# Changes to a minibinder against a STAS domain-containing protein

Target, a STAS domain-containing protein from Gammaproteobacteria: MQNIEILSPSKANYIIKGDLTFSTIDKTTMKVLNFQQSASIINIDLKQLGKIDSAGLALLIEWIKFARSYQTELRFENIPAQLSALAKLSDISEIELFTLKN

Starting minibinder: SKEVMRKIKNAMNKFEEFLLRELDNLGEDELIEKAKEFLLEEVKEFEGELDEDDKEFVEGFGFFLIEVLVRIYKRLKRMQ

Folding the sequences together gives this model.
Amino acid sequence: MQNIEILSPSKANYIIKGDLTFSTIDKTTMKVLNFQQSASIINIDLKQLGKIDSAGLALLIEWIKFARSYQTELRFENIPAQLSALAKLSDISEIELFTLKN
Amino acid sequence: SKEVMRKIKNAMNKFEEFLLRELDNLGEDELIEKAKEFLLEEVKEFEGELDEDDKEFVEGFGFFLIEVLVRIYKRLKRMQ
Repeated sequence: MQNIEILSPSKANYIIKGDLTFSTIDKTTMKVLNFQQSASIINIDLKQLGKIDSAGLALLIEWIKFARSYQTELRFENIPAQLSALAKLSDISEIELFTLKN
Repeated sequence: SKEVMRKIKNAMNKFEEFLLRELDNLGEDELIEKAKEFLLEEVKEFEGELDEDDKEFVEGFGFFLIEVLVRIYKRLKRMQ
């Protein structure tokens, strides 16, 4: 298990490192994104994402829903095949957000 | 509040055992609703210890995780 790290190298830009799983997620993970930055778009780079399970997918969808309540769009970059497969298997309405190309 | 989060996660782990027992017995919508009820009942034993972020974790993240897991396992079962 690799602990989760969520870094923000600049405003409205986040990097997720490590595993995003049931074991690594808690209530602080839900609140890590700063929607008060006045950004209409938040970019999330998944290039360094490790393992992801159904809990990780659920968290990302909660982030999307939460961002929408602040009129903020989340854009995911470097989406790993494992995440795309989980989204497709779960048949969620946000599947297109997780099937984007490079 | 690490102890409260541990209690919440223990309650969520019990859902998976419930899901596996009832996967073939209940339809998707009924299984989701029963699992949410199960989670709330498990949390009730320590609900006085929950702050607002804990409650949002349970009723936001936790409920949606139940929905995702039930749909995944039902889909996987059909693919057999």

All structures and binding effects here, however plausible, are computed predictions rather than measurements.

Candidate 1. Is the p.Asp53Ile + p.Glu56Ile variant expected to bind better than the starting design? Prediction: No, worse, so the start remains the current lead. Both positions lie early in the binder's third helix. Ile53 touches target Lys27 and Lys31, while Ile56 keeps the contact with target Met30 but loses the glutamate's salt bridge to Lys31. Acidic side chains probably suit these lysines better than hydrocarbon does.

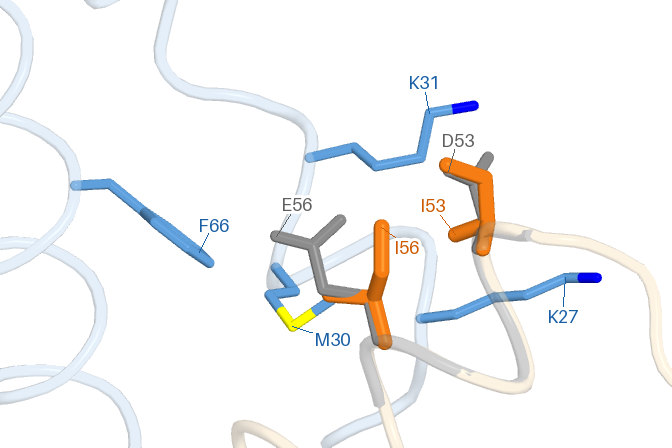
The p.Asp53Ile + p.Glu56Ile changes, with old side chains gray, new ones orange, and target Lys27, Met30 and Lys31 blue. In every panel, a dashed line is a polar contact in that particular model; the description keeps to bonds found in a majority of the models.

Candidate 2. If p.Asp53Gln + p.Phe61Ile were adopted, would it be worth keeping? Prediction: No, binding declines sharply. In the current lead, Phe61 of the third helix nestles among target Ile25, Met30, Ala55, Ala58 and Leu59. The variant has no reliable bound structure. Isoleucine may underfill this hydrophobic patch, though removing a charge near target Lys27 could also contribute.

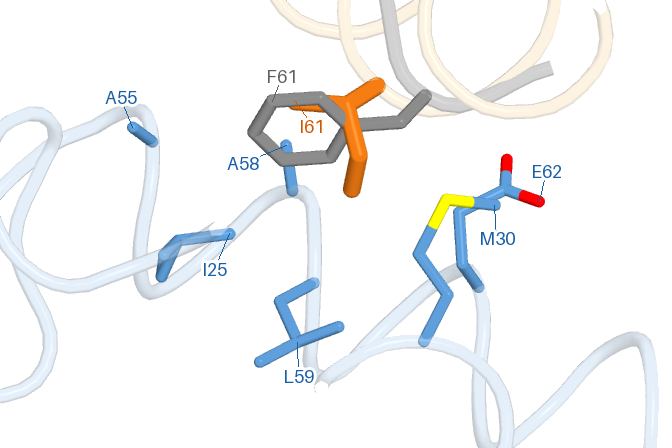
The p.Phe61Ile change among target Ile25, Met30, Ala55, Ala58 and Leu59.

Candidate 3. How is binding affected by p.Leu19Ile + p.Arg75Lys? Prediction: Positively, and this becomes the current lead. Late in the third helix, Lys75 exchanges the arginine's salt bridge with target Asp91 for a hydrogen bond to the backbone of target Lys88, still touching Leu89. Binder position 19, in the first helix, makes no lasting target contact either way. The new bond may help, but neither change is tested alone.

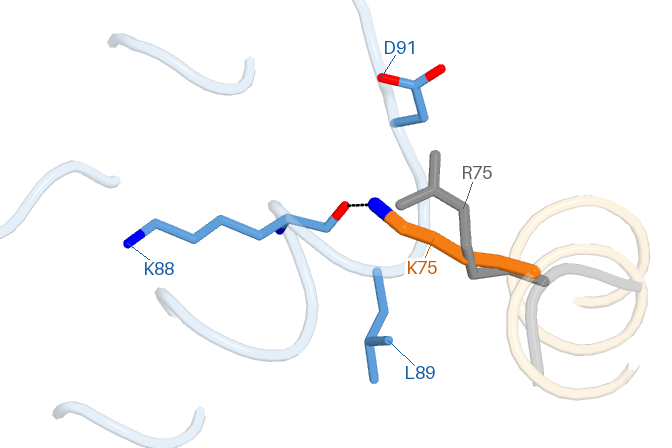
The p.Arg75Lys change beside target Lys88, Leu89 and Asp91.

Candidate 4. Is the binder worse than the current lead after p.Asp51Thr + p.Asp54Ser? Prediction: Yes, it binds far worse. Binder Asp51, in a loop, and Asp54, in the third helix, both form salt bridges with target Lys27. The variant cannot be placed with confidence, plausibly because short, neutral hydroxyl side chains cannot replace that charge pairing.

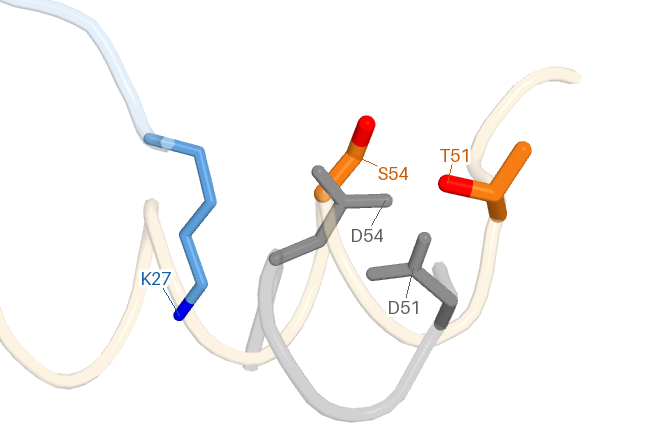
The p.Asp51Thr + p.Asp54Ser changes around target Lys27.

Candidate 5. Does p.Val4Thr + p.Met12Ile leave binding unchanged? Prediction: No, binding goes down. In the binder's first helix, position 4 has no persistent target contact, and position 12 meets target Phe22 before and after. Elsewhere, binder Glu56 loses touch with target Met30. These contacts explain little, though branched isoleucine may fit the ring less comfortably than flexible methionine.

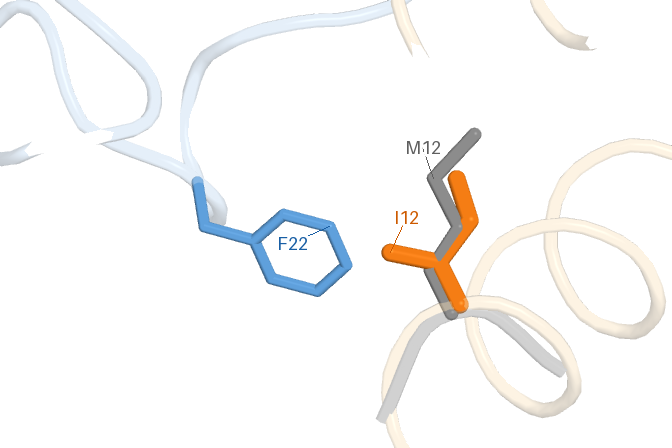
The p.Met12Ile change next to target Phe22.

Candidate 6. How would you characterise the effect of p.Asp53Glu + p.Glu56Lys? Prediction: Unfavourable, as binding suffers. Binder Glu53 preserves the salt bridge to target Lys31 that Asp53 makes in the current lead, but loses contact with Lys27. Binder position 56 gives up its own bridge to Lys31 and only grazes target Met30. A positive charge beside the target's lysines is the likely problem.

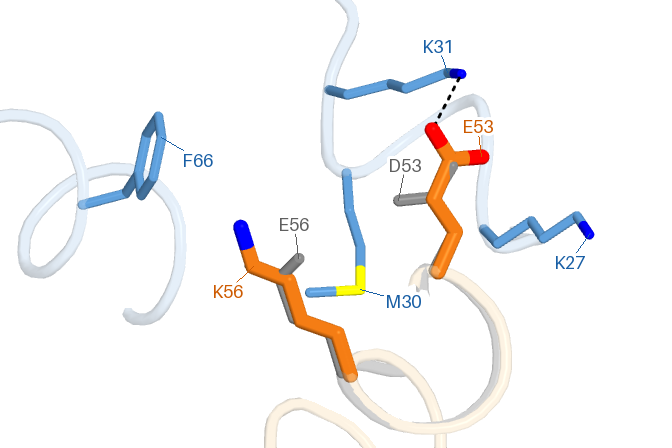
The p.Asp53Glu + p.Glu56Lys changes near target Lys27, Met30 and Lys31.

Candidate 7. Is the p.Asn13Ile + p.Phe57Leu variant expected to be the better binder? Prediction: No, far worse. In the current lead, Asn13 of the first helix touches target Phe22, and Phe57 of the third covers target Ile25, Asp26, Lys27 and Met30. No dependable complex emerges for the variant. Leucine may cover too little of that surface, but its effect cannot be separated from that of Ile13.

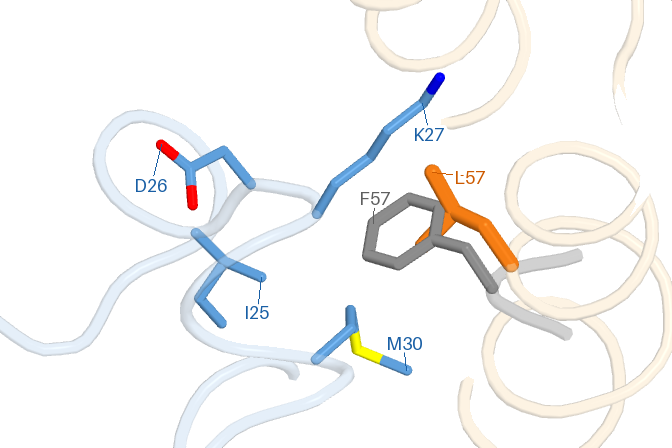
The p.Phe57Leu change with target Ile25, Asp26, Lys27 and Met30.

Candidate 8. Would p.Leu76Met be worth keeping for binding purposes? Prediction: Not especially; binding barely changes, and the current lead stays. Binder Leu76, near the end of the third helix, rests against target Leu89, which methionine only brushes. Close packing here seems to add little.

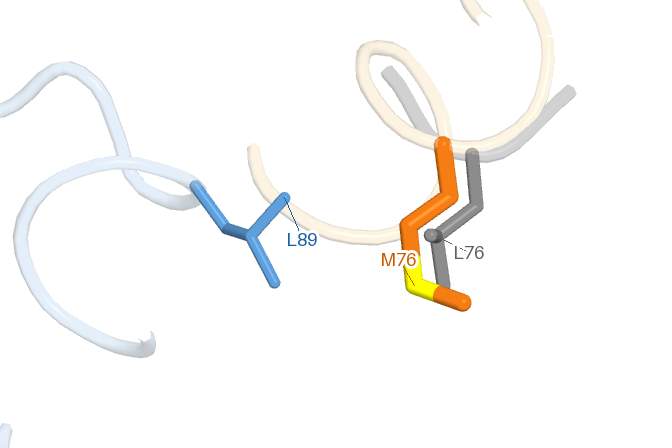
The p.Leu76Met change beside target Leu89.

Candidate 9. How is binding affected by p.Leu76Trp? Prediction: Negatively. Tryptophan loses target Leu89 and finds no stable replacement, although binder Phe64 gains contact with target Glu62. Since methionine loosens the same contact without apparent cost, the bulk of the rigid ring may matter more than the lost packing.

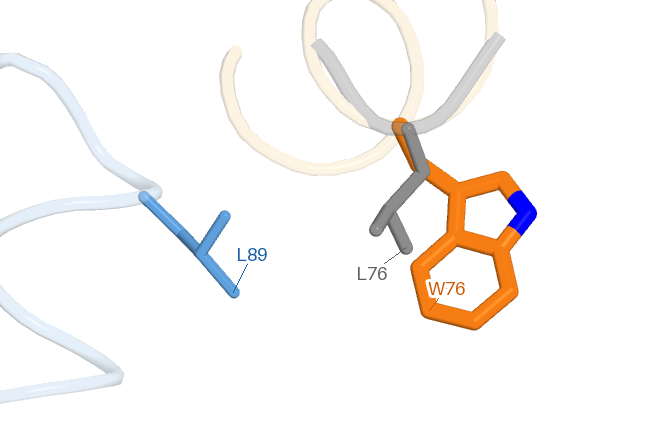
The p.Leu76Trp change beside target Leu89.

Candidate 10. Is the binder worse than the current lead after p.Phe61Tyr + p.Lys75Leu? Prediction: Yes, it binds much worse. Binder Tyr61 stays in the hydrophobic patch and hydrogen-bonds to the backbone of target Ala55. Binder Leu75 still touches target Leu89 but cannot bond to the Lys88 backbone. Binder Leu65 and Arg71 also lose target Ser54 and Ser90, respectively. Burying a hydroxyl, removing the amine, or both could be responsible.

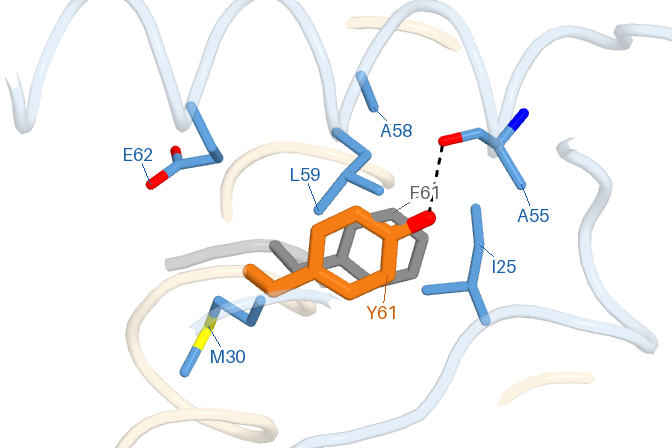
The p.Phe61Tyr change among target Ile25, Met30, Ala55, Ala58 and Leu59.

Candidate 11. Does p.Phe57Ile + p.Gly60Tyr leave binding unchanged? Prediction: No, binding falls steeply. The third helix loses the ring that lies over target Ile25, Asp26, Lys27 and Met30, and gains one where glycine scarcely reaches target Glu62. The variant's placement is too uncertain to assign contacts. The parallel with candidate 7 suggests that binder Phe57 matters, though tyrosine might also crowd the interface.

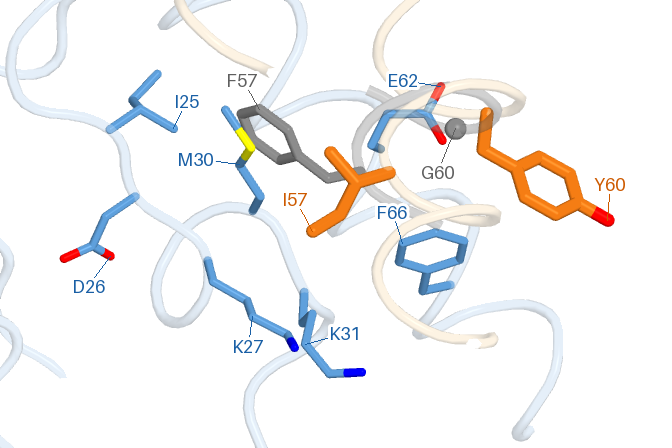
The p.Phe57Ile + p.Gly60Tyr changes near target Ile25, Lys27, Met30, Glu62 and Phe66.

Candidate 12. How would you characterise the effect of p.Met5Trp + p.Lys9Phe? Prediction: Strongly unfavourable for binding. From the first helix, binder Lys9 hydrogen-bonds to the backbone of target Phe22, Ser23 and Ile25; phenylalanine has no donor and merely touches Phe22. Binder Trp5 keeps target Asp26 but loses Lys27, and binder Asn13, Asp53 and Glu56 also shed contacts. Losing the lysine's backbone bonds is a plausible cause, though it is not isolated.

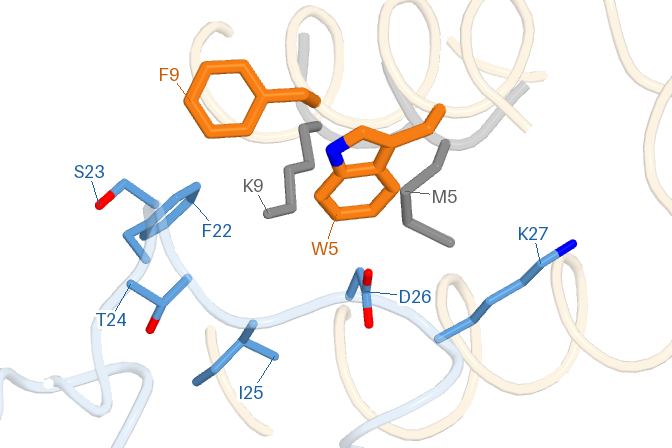
The p.Met5Trp + p.Lys9Phe changes along target residues Phe22 to Lys27.

Candidate 13. Is the p.Asn13Gln + p.Gly60Arg variant expected to be the better binder? Prediction: Yes, better, and it becomes the current lead. Binder Gln13 touches target Phe22 as asparagine does. Where glycine offers almost nothing, binder Arg60 forms a salt bridge with target Glu62 and leans on target Phe66, which binder Glu56 now reaches too. Binder Arg71 loses target Ser90. The added reach at position 60 may help, but Gln13 could share the credit.

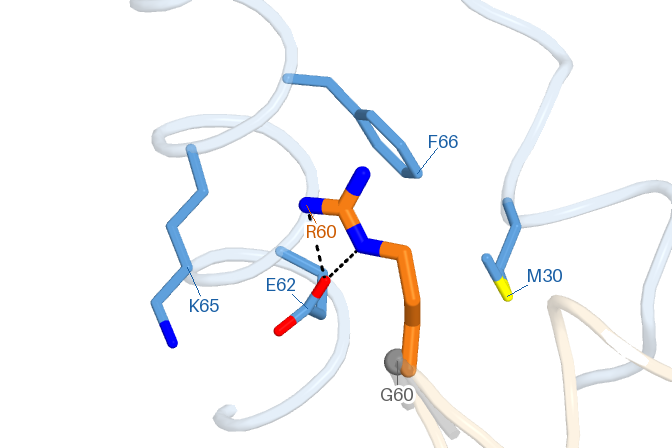
The p.Gly60Arg change near target Met30, Glu62, Lys65 and Phe66.

Candidate 14. If p.Met12Ile + p.Phe57Trp were adopted, would it be worth keeping? Prediction: No, binding declines greatly. Binder Ile12 still meets target Phe22. Binder Trp57 retains target Ile25, Asp26 and Lys27, adding Met30 and a hydrogen bond to the Asp26 backbone. Binder Glu56 loses target Phe66, while Arg71 regains target Ser90. The contacts do not explain so large a drop, and Ile12, also present in candidate 5, may bear part of it.

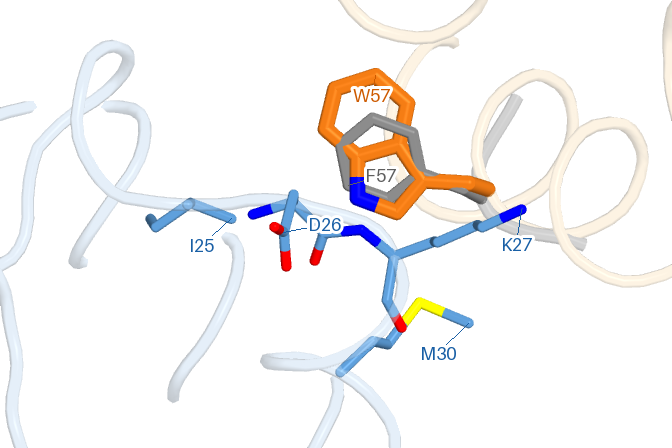
The p.Phe57Trp change with target Ile25, Asp26, Lys27 and Met30.

Candidate 15. How is binding affected by p.Asp51Trp + p.Asp54Gln? Prediction: Very negatively. The binder again loses the carboxylates that pair with target Lys27, and no trustworthy bound arrangement results. Larger neutral residues fare as poorly as the small ones of candidate 4, which points to charge more than size.

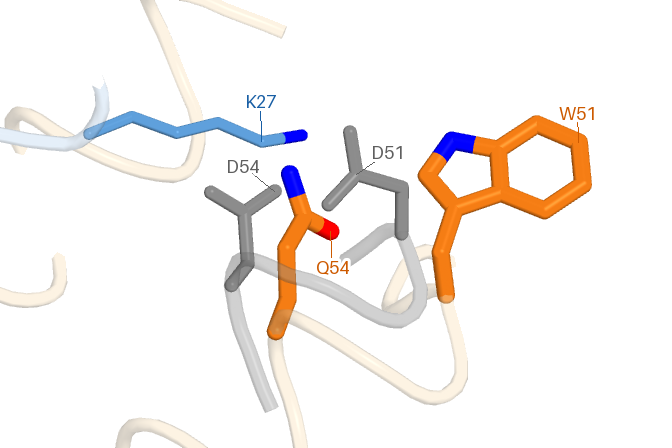
The p.Asp51Trp + p.Asp54Gln changes around target Lys27.

Candidate 16. Is the binder worse than the current lead after p.Phe64Thr? Prediction: No, it binds better and takes over as the current lead. Midway along the third helix, Thr64 keeps the ring's contacts with target Ala58, Ile61 and Glu62, gives up packing against Lys65 and Ile92, and hydrogen-bonds to Glu62 and Lys65. Binder Val68 and Arg71 gain target Ser54 and Ser90, respectively. A small hydroxyl side chain seems to suit these charged neighbours and may let the helix settle closer.

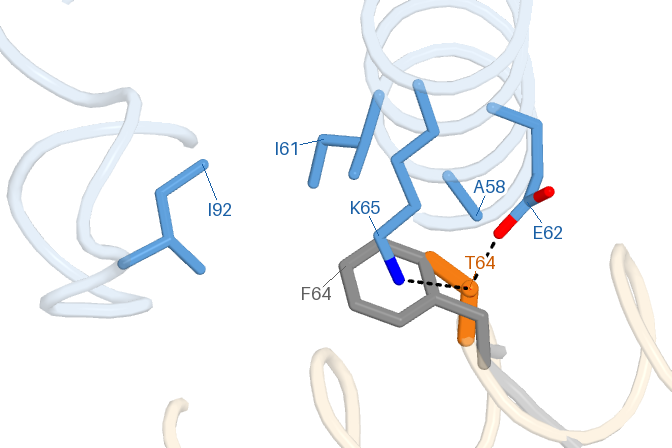
The p.Phe64Thr change among target Ala58, Ile61, Glu62, Lys65 and Ile92.

Candidate 17. Does p.Arg60His leave binding unchanged? Prediction: Yes, essentially, so the current lead keeps Arg60. Histidine loses the salt bridge and only skims target Met30, Glu62 and Phe66, while binder Phe61 gains contact with Met30. The bridge therefore appears dispensable, at least with Thr64 present in the binder.

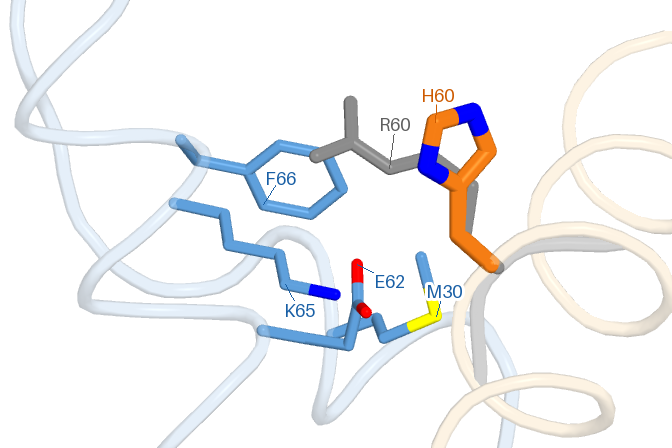
The p.Arg60His change near target Met30, Glu62 and Phe66.

Candidate 18. How would you characterise the effect of p.Asp51Glu + p.Arg60Leu? Prediction: Neutral; binding is about the same, and neither change is kept. Binder Glu51 preserves the salt bridge to target Lys27, consistent with charge mattering more than length. Binder Leu60 loses the bridge to target Glu62 but lies against Met30 and Phe66, while binder Glu56 loses Met30. Hydrophobic packing may offset what is lost.

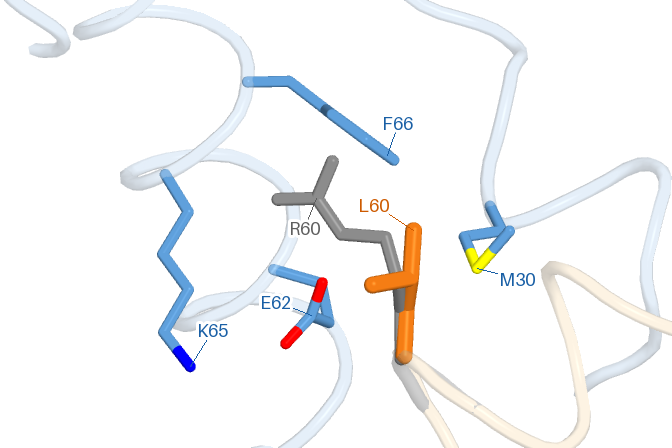
The p.Arg60Leu change near target Met30, Glu62 and Phe66.

The best design overall is candidate 16, which carries p.Asn13Gln + p.Leu19Ile + p.Gly60Arg + p.Phe64Thr + p.Arg75Lys and is predicted to bind far better than the start, with a confidently modelled interface.

Its sequence: SKEVMRKIKNAMQKFEEFILRELDNLGEDELIEKAKEFLLEEVKEFEGELDEDDKEFVERFGFTLIEVLVRIYKKLKRMQ

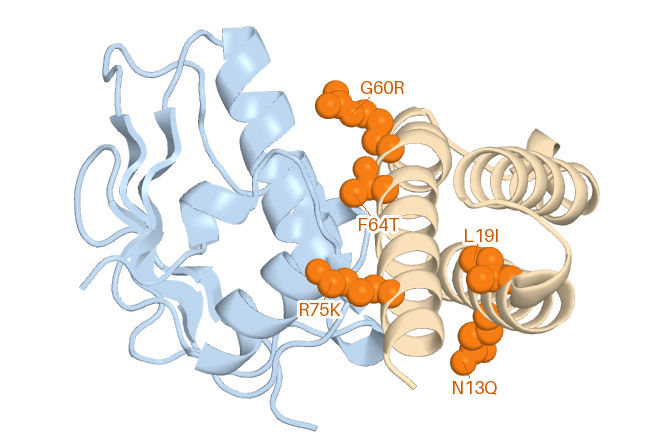
The whole final complex, with the target pale blue, the binder pale orange, and side chains that differ from the start as orange spheres.

Against this target, the predictions favor a hydrophobic centre bordered by well-matched polar groups. In the centre, binder Phe57 and Phe61 cover the surface around target Ile25, Met30 and Ala58, with binder Leu65 alongside. Every candidate replacing either phenylalanine is predicted to bind far worse, although each carries a second change. At the border, the predictions favor acids at binder positions 51 and 54 for target Lys27, and at 56 for target Lys31. They also favor binder Lys9 and Lys75 as donors to the target backbone, and Met12 against target Phe22, all on the evidence of paired changes.

The one gain traced to a single change is small, polar threonine at binder position 64, facing target Glu62 and Lys65. Binder position 60 accepts arginine, histidine or leucine, and position 76 accepts leucine or methionine. The predictions argue against neutralising or reversing the acidic cluster, altering the central rings, replacing the backbone-binding lysines with hydrophobic residues, or placing tryptophan at position 76.